# Side-chain edits to a minibinder against a Flavobacterium P-II protein

The target was a Flavobacterium protein of the nitrogen regulatory P-II family, possibly a single domain of it: MKLILITAISDYQKAIQEVLKKIGVKHYSFHDVHGYTQESQQEIEDNWFGAEIPSTDSVLFHIFLEDTQYDALTEAVQSLNASLDSESKVHVISLKIENHV

The starting design was a 77-residue minibinder: SAAAREAIRRTREIIRRLPRPSHRLQGIFLRFAVAFSEPDPDAEEKKQEILRDLRALRASGEHPEAISEIIRLVEAL

Here is the predicted structure of the unmutated complex.
């Protein structure tokens, strides 16, 4: 079993939920987050009036995934990303679970 | 189905030709492509949700001719 984190802009949430349904993941959690990318030092300095740094409405999924489902998930996400015509991609991070109850 | 795969392919081509398709349009397309990649007992409900979202996006002024063509492709399924 792996802990999977999926992040994407909120516009992609329903597509990700459809992928999870198709591969048979029935239980997961997700919540809204603000996506933030640190700009270069020059861009930060040019914004010297202390304006809030832009954030993007994003979603974070928390999934406990069986090891046998991992390849199906990564293939599906790679297919989503191949279909996108933007720099905003779906990101998948896989973590080994040391212990759980 | 062959008809669903052709509609997905044509929709992808329409979007690829657009100058700056929104993330919302691309998100609707991704959901459409995943939902219709295989037969699904909920296909009609998903079709109507996709059409509702496309009509709302068209009403906001985004690429109305292109979205109307996509709507026709989805409606035919």
């Amino acid at each position: 079993m792996k802990l999977i984190l999926i992040t994407a802009i909120s516009d992609y949430q329903k597509a990700i939920q459809e992928v999870l349904k198709k591969i048979g993941v029935k239980h997961y959690s997700f919540h809204d987050v603000h996506g933030y990318t640190q700009e270069s030092q020059q861009e930060i300095e040019d914004n010297w009036f202390g304006a809030e740094i832009p954030s993007t409405d994003s979603v974070l999924f928390h999934i406990f995934l069986e090891d046998t489902q991992y390849d199906a998930l990564t293939e599906a996400v790679q297919s989503l990303n191949a279909s996108l015509d933007s720099e905003s991609k779906v990101h998948v991070i896989s973590l080994k679970i040391e212990n759980h109850v | 189905s062959a008809a669903a795969r052709e509609a997905i392919r044509r929709t992808r081509e329409i979007i690829r030709r657009l100058p700056r398709p929104s993330h919302r349009l691309q998100g609707i397309f991704l959901r459409f492509a995943v939902a219709f990649s295989e037969p699904d007992p909920d296909a009609e409900e998903k079709k109507q949700e996709i059409l509702r979202d496309l009509r709302a996006l068209r009403a906001s002024g985004e690429h109305p001719e292109a979205i109307s063509e996509i709507i026709r492709l989805v409606e035919a399924l």

The site comprised a helical stretch of the target from D11 to K22, nearby I9, and the region from L80 to S88. It combined nonpolar side chains (A15, V19, L80, L84) with charged ones (K14, E18, K21, K22). The binder's second helix made most of the initial contacts, assisted by the following loop and third helix.

All structures and changes in binding were computed predictions, and none was measured in the laboratory. Each variant was compared with its parent, the best design up to that point, and every edit was in the binder.

## 1. G27Y

G27, in the second helix, lay at the edge of contact with target D11, Y12 and A15. According to the prediction, G27Y made the binder far worse at holding the target. No reliable pose emerged, perhaps because the helix approached too closely to leave room for a ring. Glycine was retained.

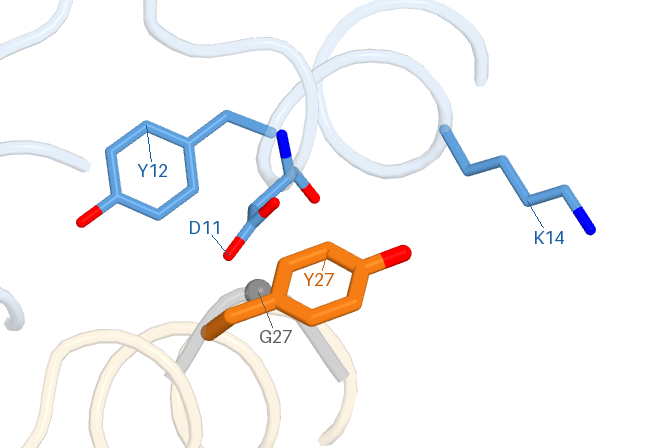
G27Y is shown with the old residue in gray, the new in orange, and target D11, Y12 and K14 in blue. Throughout, dashed lines are the polar contacts of just the one model drawn; the text counts only contacts that most of the models share.

## 2. D40R

Loop residue D40 sat near the like charge of target E18. Benchmarked against the parent, D40R ranked higher for predicted binding and was carried forward. Arginine formed a salt bridge with E18, and replacing repulsion with attraction probably outweighed its proximity to the target's positive K21.

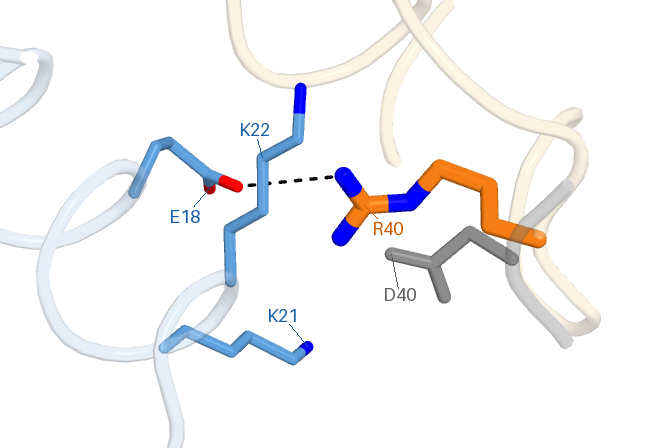
D40R is shown with target E18, K21 and K22.

## 3. V34L

V34, in the second helix, rested against target E18 and V19. Between V34L and the parent, the modelled advantage lay heavily with the parent. Leucine contacted target A15, V19 and L80, while binder A35 lost target E18 and binder S37 lost its hydrogen bond to target K22. The longer side chain may have displaced this end of the helix.

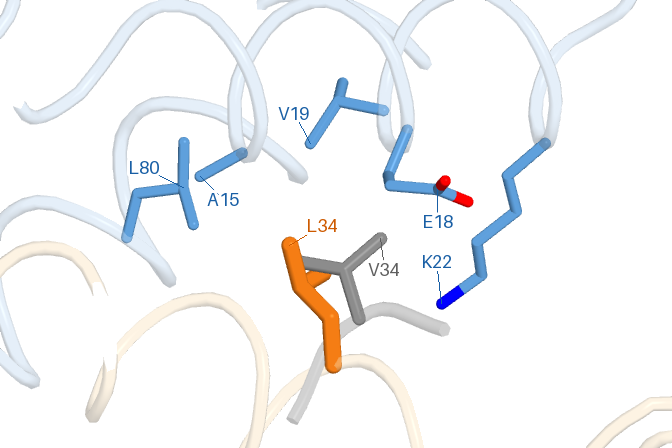
V34L is shown with target A15, E18, V19, K22 and L80.

## 4. E38Q

Loop residue E38 lay against target K22. The computed binding verdict on E38Q was no real change, and the parent stayed. Glutamine only grazed K22, suggesting that the original contact contributed little.

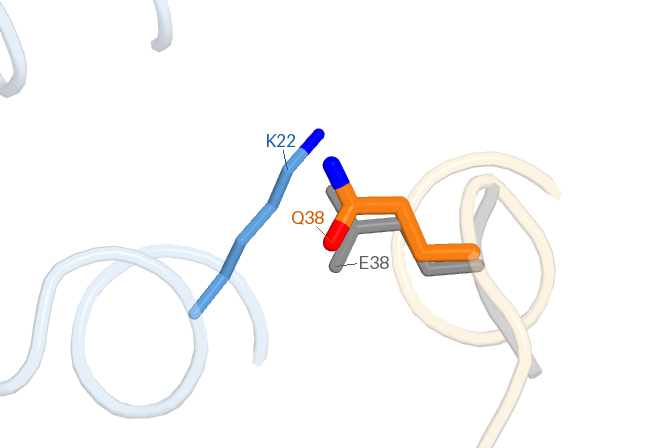
E38Q is shown beside target K22.

## 5. I15W

I15, in the first helix, touched target L84. I15W was predicted to be a setback. Tryptophan met target S83 and D85 instead, plausibly a poor exchange of a nonpolar partner for polar ones.

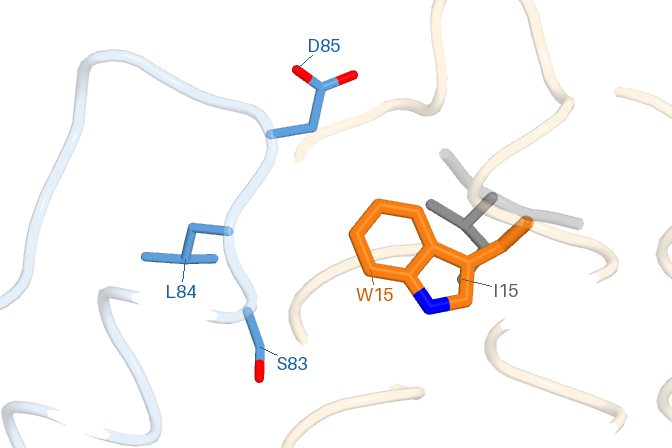
I15W is shown with target S83, L84 and D85.

## 6. R31P

R31 leaned on target K14 and A15, despite sharing the lysine's charge. Owing to R31P, the modelled complex weakened greatly. Proline kept both contacts, and binder E49 and D53 gained salt bridges to K14, although binder A35 lost target E18. The likelier cause lay in the backbone, since proline lacks the amide hydrogen that helices use for hydrogen bonding.

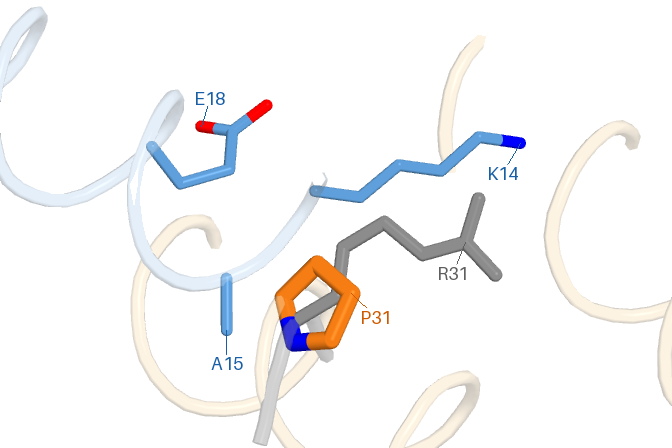
R31P is shown with target K14, A15 and E18.

## 7. R16Y, V34E and A35Y

R16 hydrogen-bonded to the backbone of target S83, V34 touched target E18 and V19, and A35 also met E18. The prediction was that R16Y, V34E and A35Y together left the binder much less able to hold the target.

Y16 lost the hydrogen bond, Y35 stayed on E18, and E34 gained a salt bridge to target K22 while binder D42 and K46 lost theirs. Placing a carboxylate against target E18, V19 and L80 may have been costly, but no edit was isolated.

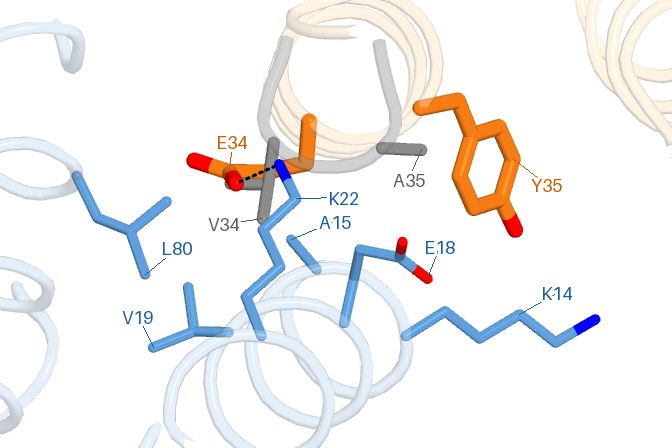
V34E and A35Y are shown with target E18, V19, K22 and L80.

## 8. S37A

Loop residue S37 hydrogen-bonded to target K22. Set against the parent, S37A ranked lower for predicted binding. Alanine scarcely reached K22, and the missing hydroxyl probably accounted for the loss in this parent.

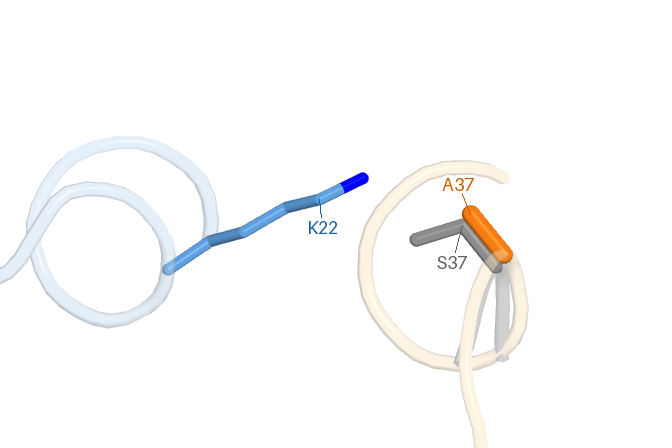
S37A is shown beside target K22.

## 9. K46H

K46, in the third helix, formed a salt bridge with target E18. In the computed comparison with K46H, the parent held a large advantage. Histidine made a hydrogen bond to E18 instead. Being shorter and mostly neutral, it may have suited the carboxylate less, although this contact alone did not explain so large a drop.

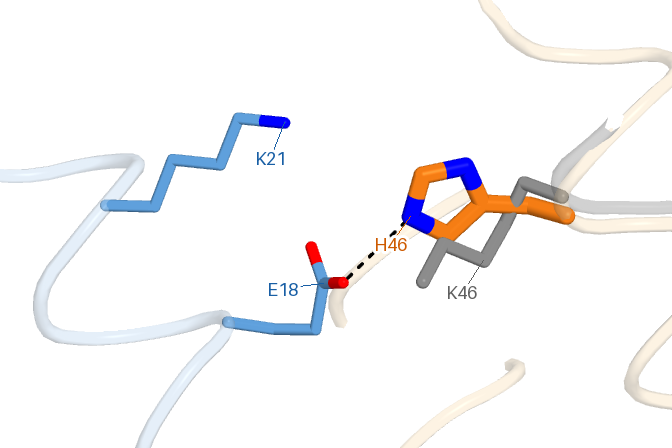
K46H is shown with target E18 and K21.

## 10. F29Y

F29, in the second helix, rested on target L84. The predicted verdict on F29Y was improved binding, and the variant became the parent. Tyrosine kept the same contact, so the contacts did not reveal why the added hydroxyl helped.

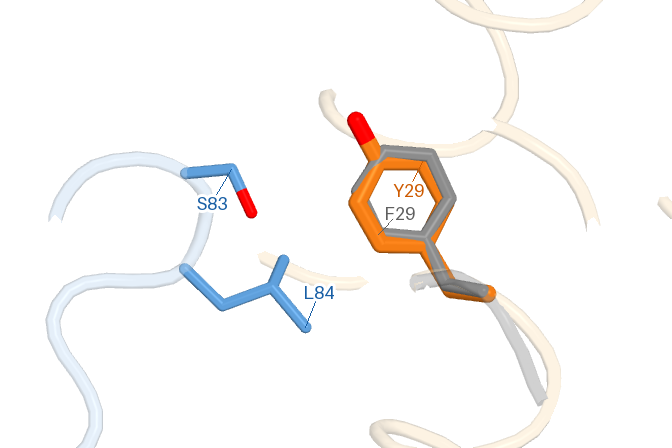
F29Y is shown with target S83 and L84.

## 11. L30E, K46R and D53E

L30 nestled among target Y12, L80 and L84, K46 paired with target E18, and D53 brushed target K14. Combined, L30E, K46R and D53E were predicted to be a severe setback. The binder could not be placed with confidence. Burying a charge at position 30 was a plausible cause, though inseparable from the other edits.

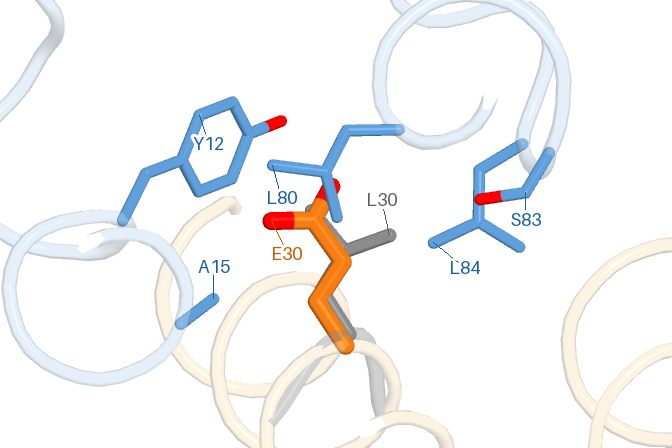
L30E is shown overlaid on the parent's pose, with target Y12, L80 and L84.

## 12. R31Y

R31 still lay against target K14 and A15. With R31Y, the modelled complex remained about as strong as before, and the edit was not adopted. Tyrosine added contact with target E18, and binder E49 gained a salt bridge to K14, but binder D42 and K46 lost theirs. Gains and losses may have cancelled.

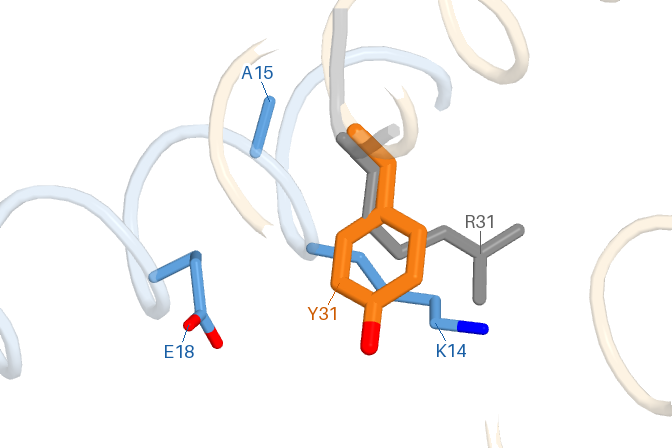
R31Y is shown with target K14, A15 and E18.

## 13. R31W, V34Y and A35R

Between them, R31, V34 and A35 covered target K14, A15, E18 and V19. According to the prediction, R31W, V34Y and A35R greatly loosened the binder's hold.

W31 met target K14 and E18, Y34 met target V19 and L80, and R35 stayed on E18. Binder Q26 and Y29 both left target L84, and binder R12 lost its hydrogen bond to target S83. The combined bulk probably shifted the helix.

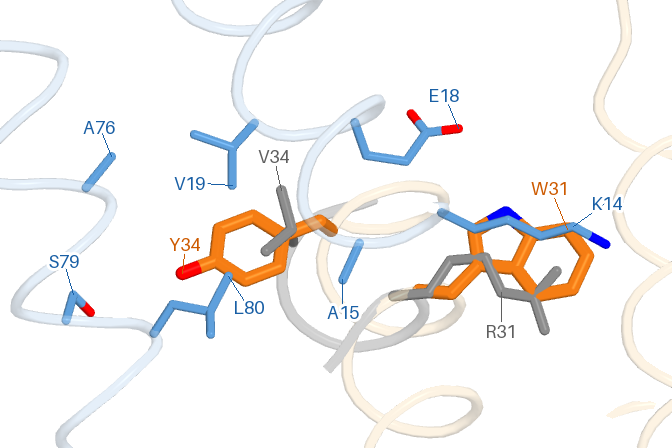
V34Y and R31W are shown with target K14, E18, V19 and L80.

## 14. Q26F

Q26, early in the second helix, touched target L84. Compared with the parent, Q26F ranked lower for computed binding. Phenylalanine kept L84 and also reached target Y12 and S86, so lost contact was not the explanation. A large nonpolar ring may have fitted poorly beside this partly polar loop.

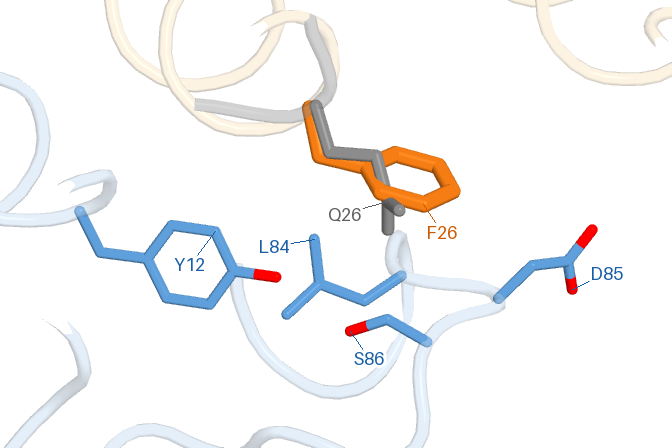
Q26F is shown with target Y12, L84, D85 and S86.

## 15. Y29F, R31Y and S37E

Y29 contacted target L84, R31 met target K14 and A15, and S37 hydrogen-bonded to target K22. Against Y29F, R31Y and S37E together, the predicted advantage went to the parent.

F29 kept L84, Y31 touched target K14 and E18, and E37 formed a salt bridge with K22, while binder A35 and K46 lost interactions with E18. Reversing the earlier gain at position 29 plausibly contributed.

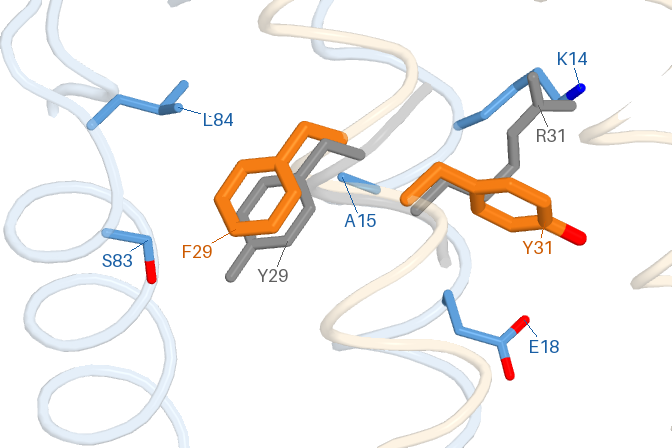
R31Y and Y29F are shown with target K14, A15, E18 and L84.

## 16. Q26N, R31Y and R40D

Q26 touched target L84, R31 lay on target K14 and A15, and R40 paired with target E18 near K21. For Q26N, R31Y and R40D, the computed verdict was improved binding, and all three were carried forward.

N26 kept L84, Y31 spanned K14, A15 and E18, and D40 again faced the like charge of E18. Binder R16 gained a salt bridge to target D85, and binder V34 reached target K22 as binder S37 released it. Since R31Y alone had been neutral and arginine had earlier outperformed aspartate at position 40, the gain may have come from Q26N or from the combination.

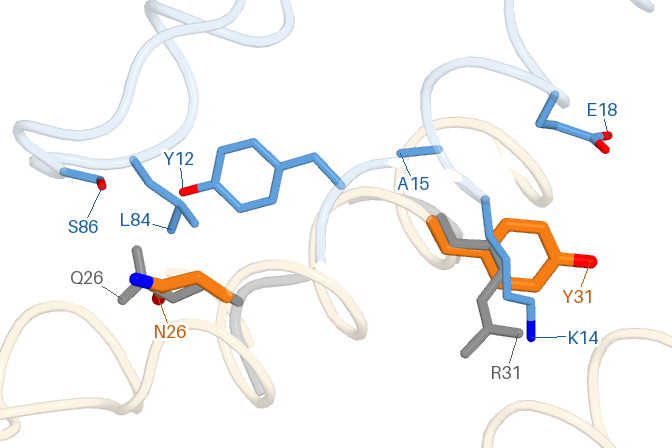
R31Y and Q26N are shown with target K14, A15, E18 and L84.

## 17. R24K

R24 made only glancing contact with target D11. R24K was predicted to be a wash and was not kept. Lysine was equally peripheral, and preserving the charge at so marginal a contact presumably changed little.

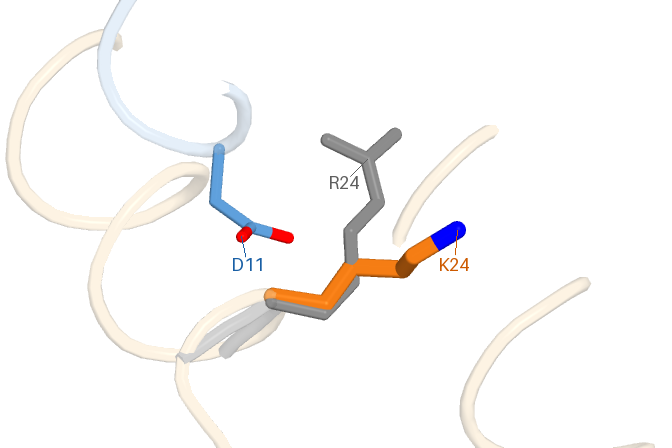
R24K is shown beside target D11.

## 18. A35M, E38R and E49G

A35 touched target E18, while E38 and E49 formed salt bridges with target K22 and K14, respectively. Owing to A35M, E38R and E49G, the modelled complex weakened sharply.

M35 hardly reached E18, R38 lay against K22 without a salt bridge, and G49 made no stable contact. Binder R16 also lost its bridge to target D85. Removing acidic partners from both lysines probably mattered, and glycine may have loosened the third helix, but the effects were not separated.

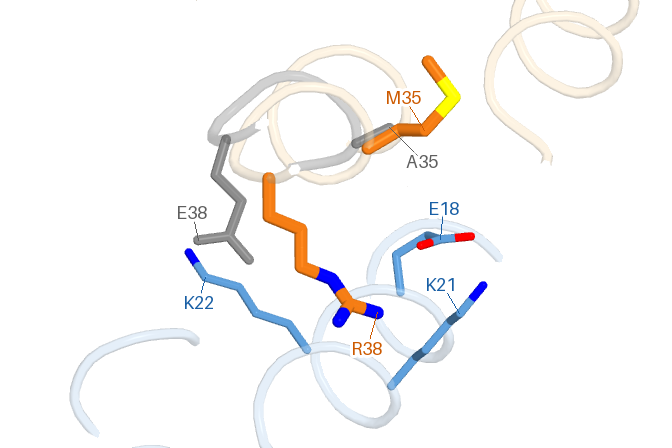
E38R and A35M are shown with target E18, K21 and K22.

## The final design and the target's preferences

The best design was variant 16: SAAAREAIRRTREIIRRLPRPSHRLNGIYLYFAVAFSEPDPDAEEKKQEILRDLRALRASGEHPEAISEIIRLVEAL

It differed from the start by Q26N, F29Y and R31Y, with position 40 restored to aspartate. Its interface was confidently modelled, and its predicted binding was far better than that of the starting design.

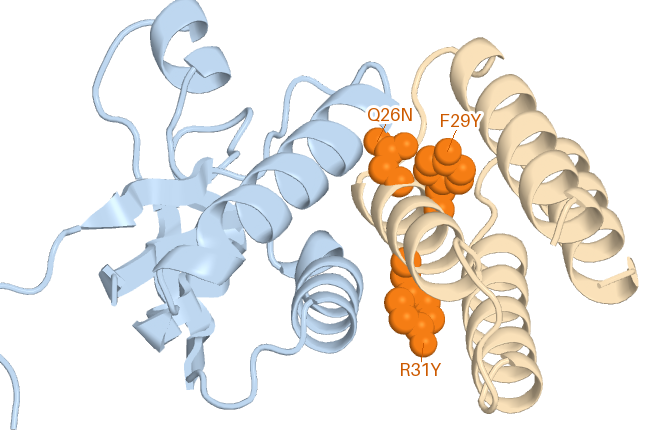
The final complex is shown with the target in pale blue, the binder in pale orange, and side chains that differ from the start as orange spheres.

The predictions favored a closely fitted second helix, with glycine at 27, leucine at 30 against target Y12, L80 and L84, and a compact valine at 34 over target V19. Beside target L84, tyrosine was preferred to phenylalanine at 29. Asparagine at 26 and tyrosine at 31 were favored as part of a combination.

Around this core, the preferred design offered lysine at 46 to target E18, arginine at 16 to target D85, and acidic residues at 38, 42, 49 and 53 to the target's lysines. Serine was preferred to alanine at 37. The predictions disfavored added bulk at 15, 26, 27 and 34, proline at 31 and histidine at 46. On the weaker evidence of combined edits, they also disfavored acidic residues at 30 or 34 and the joint removal of those at 38 and 49.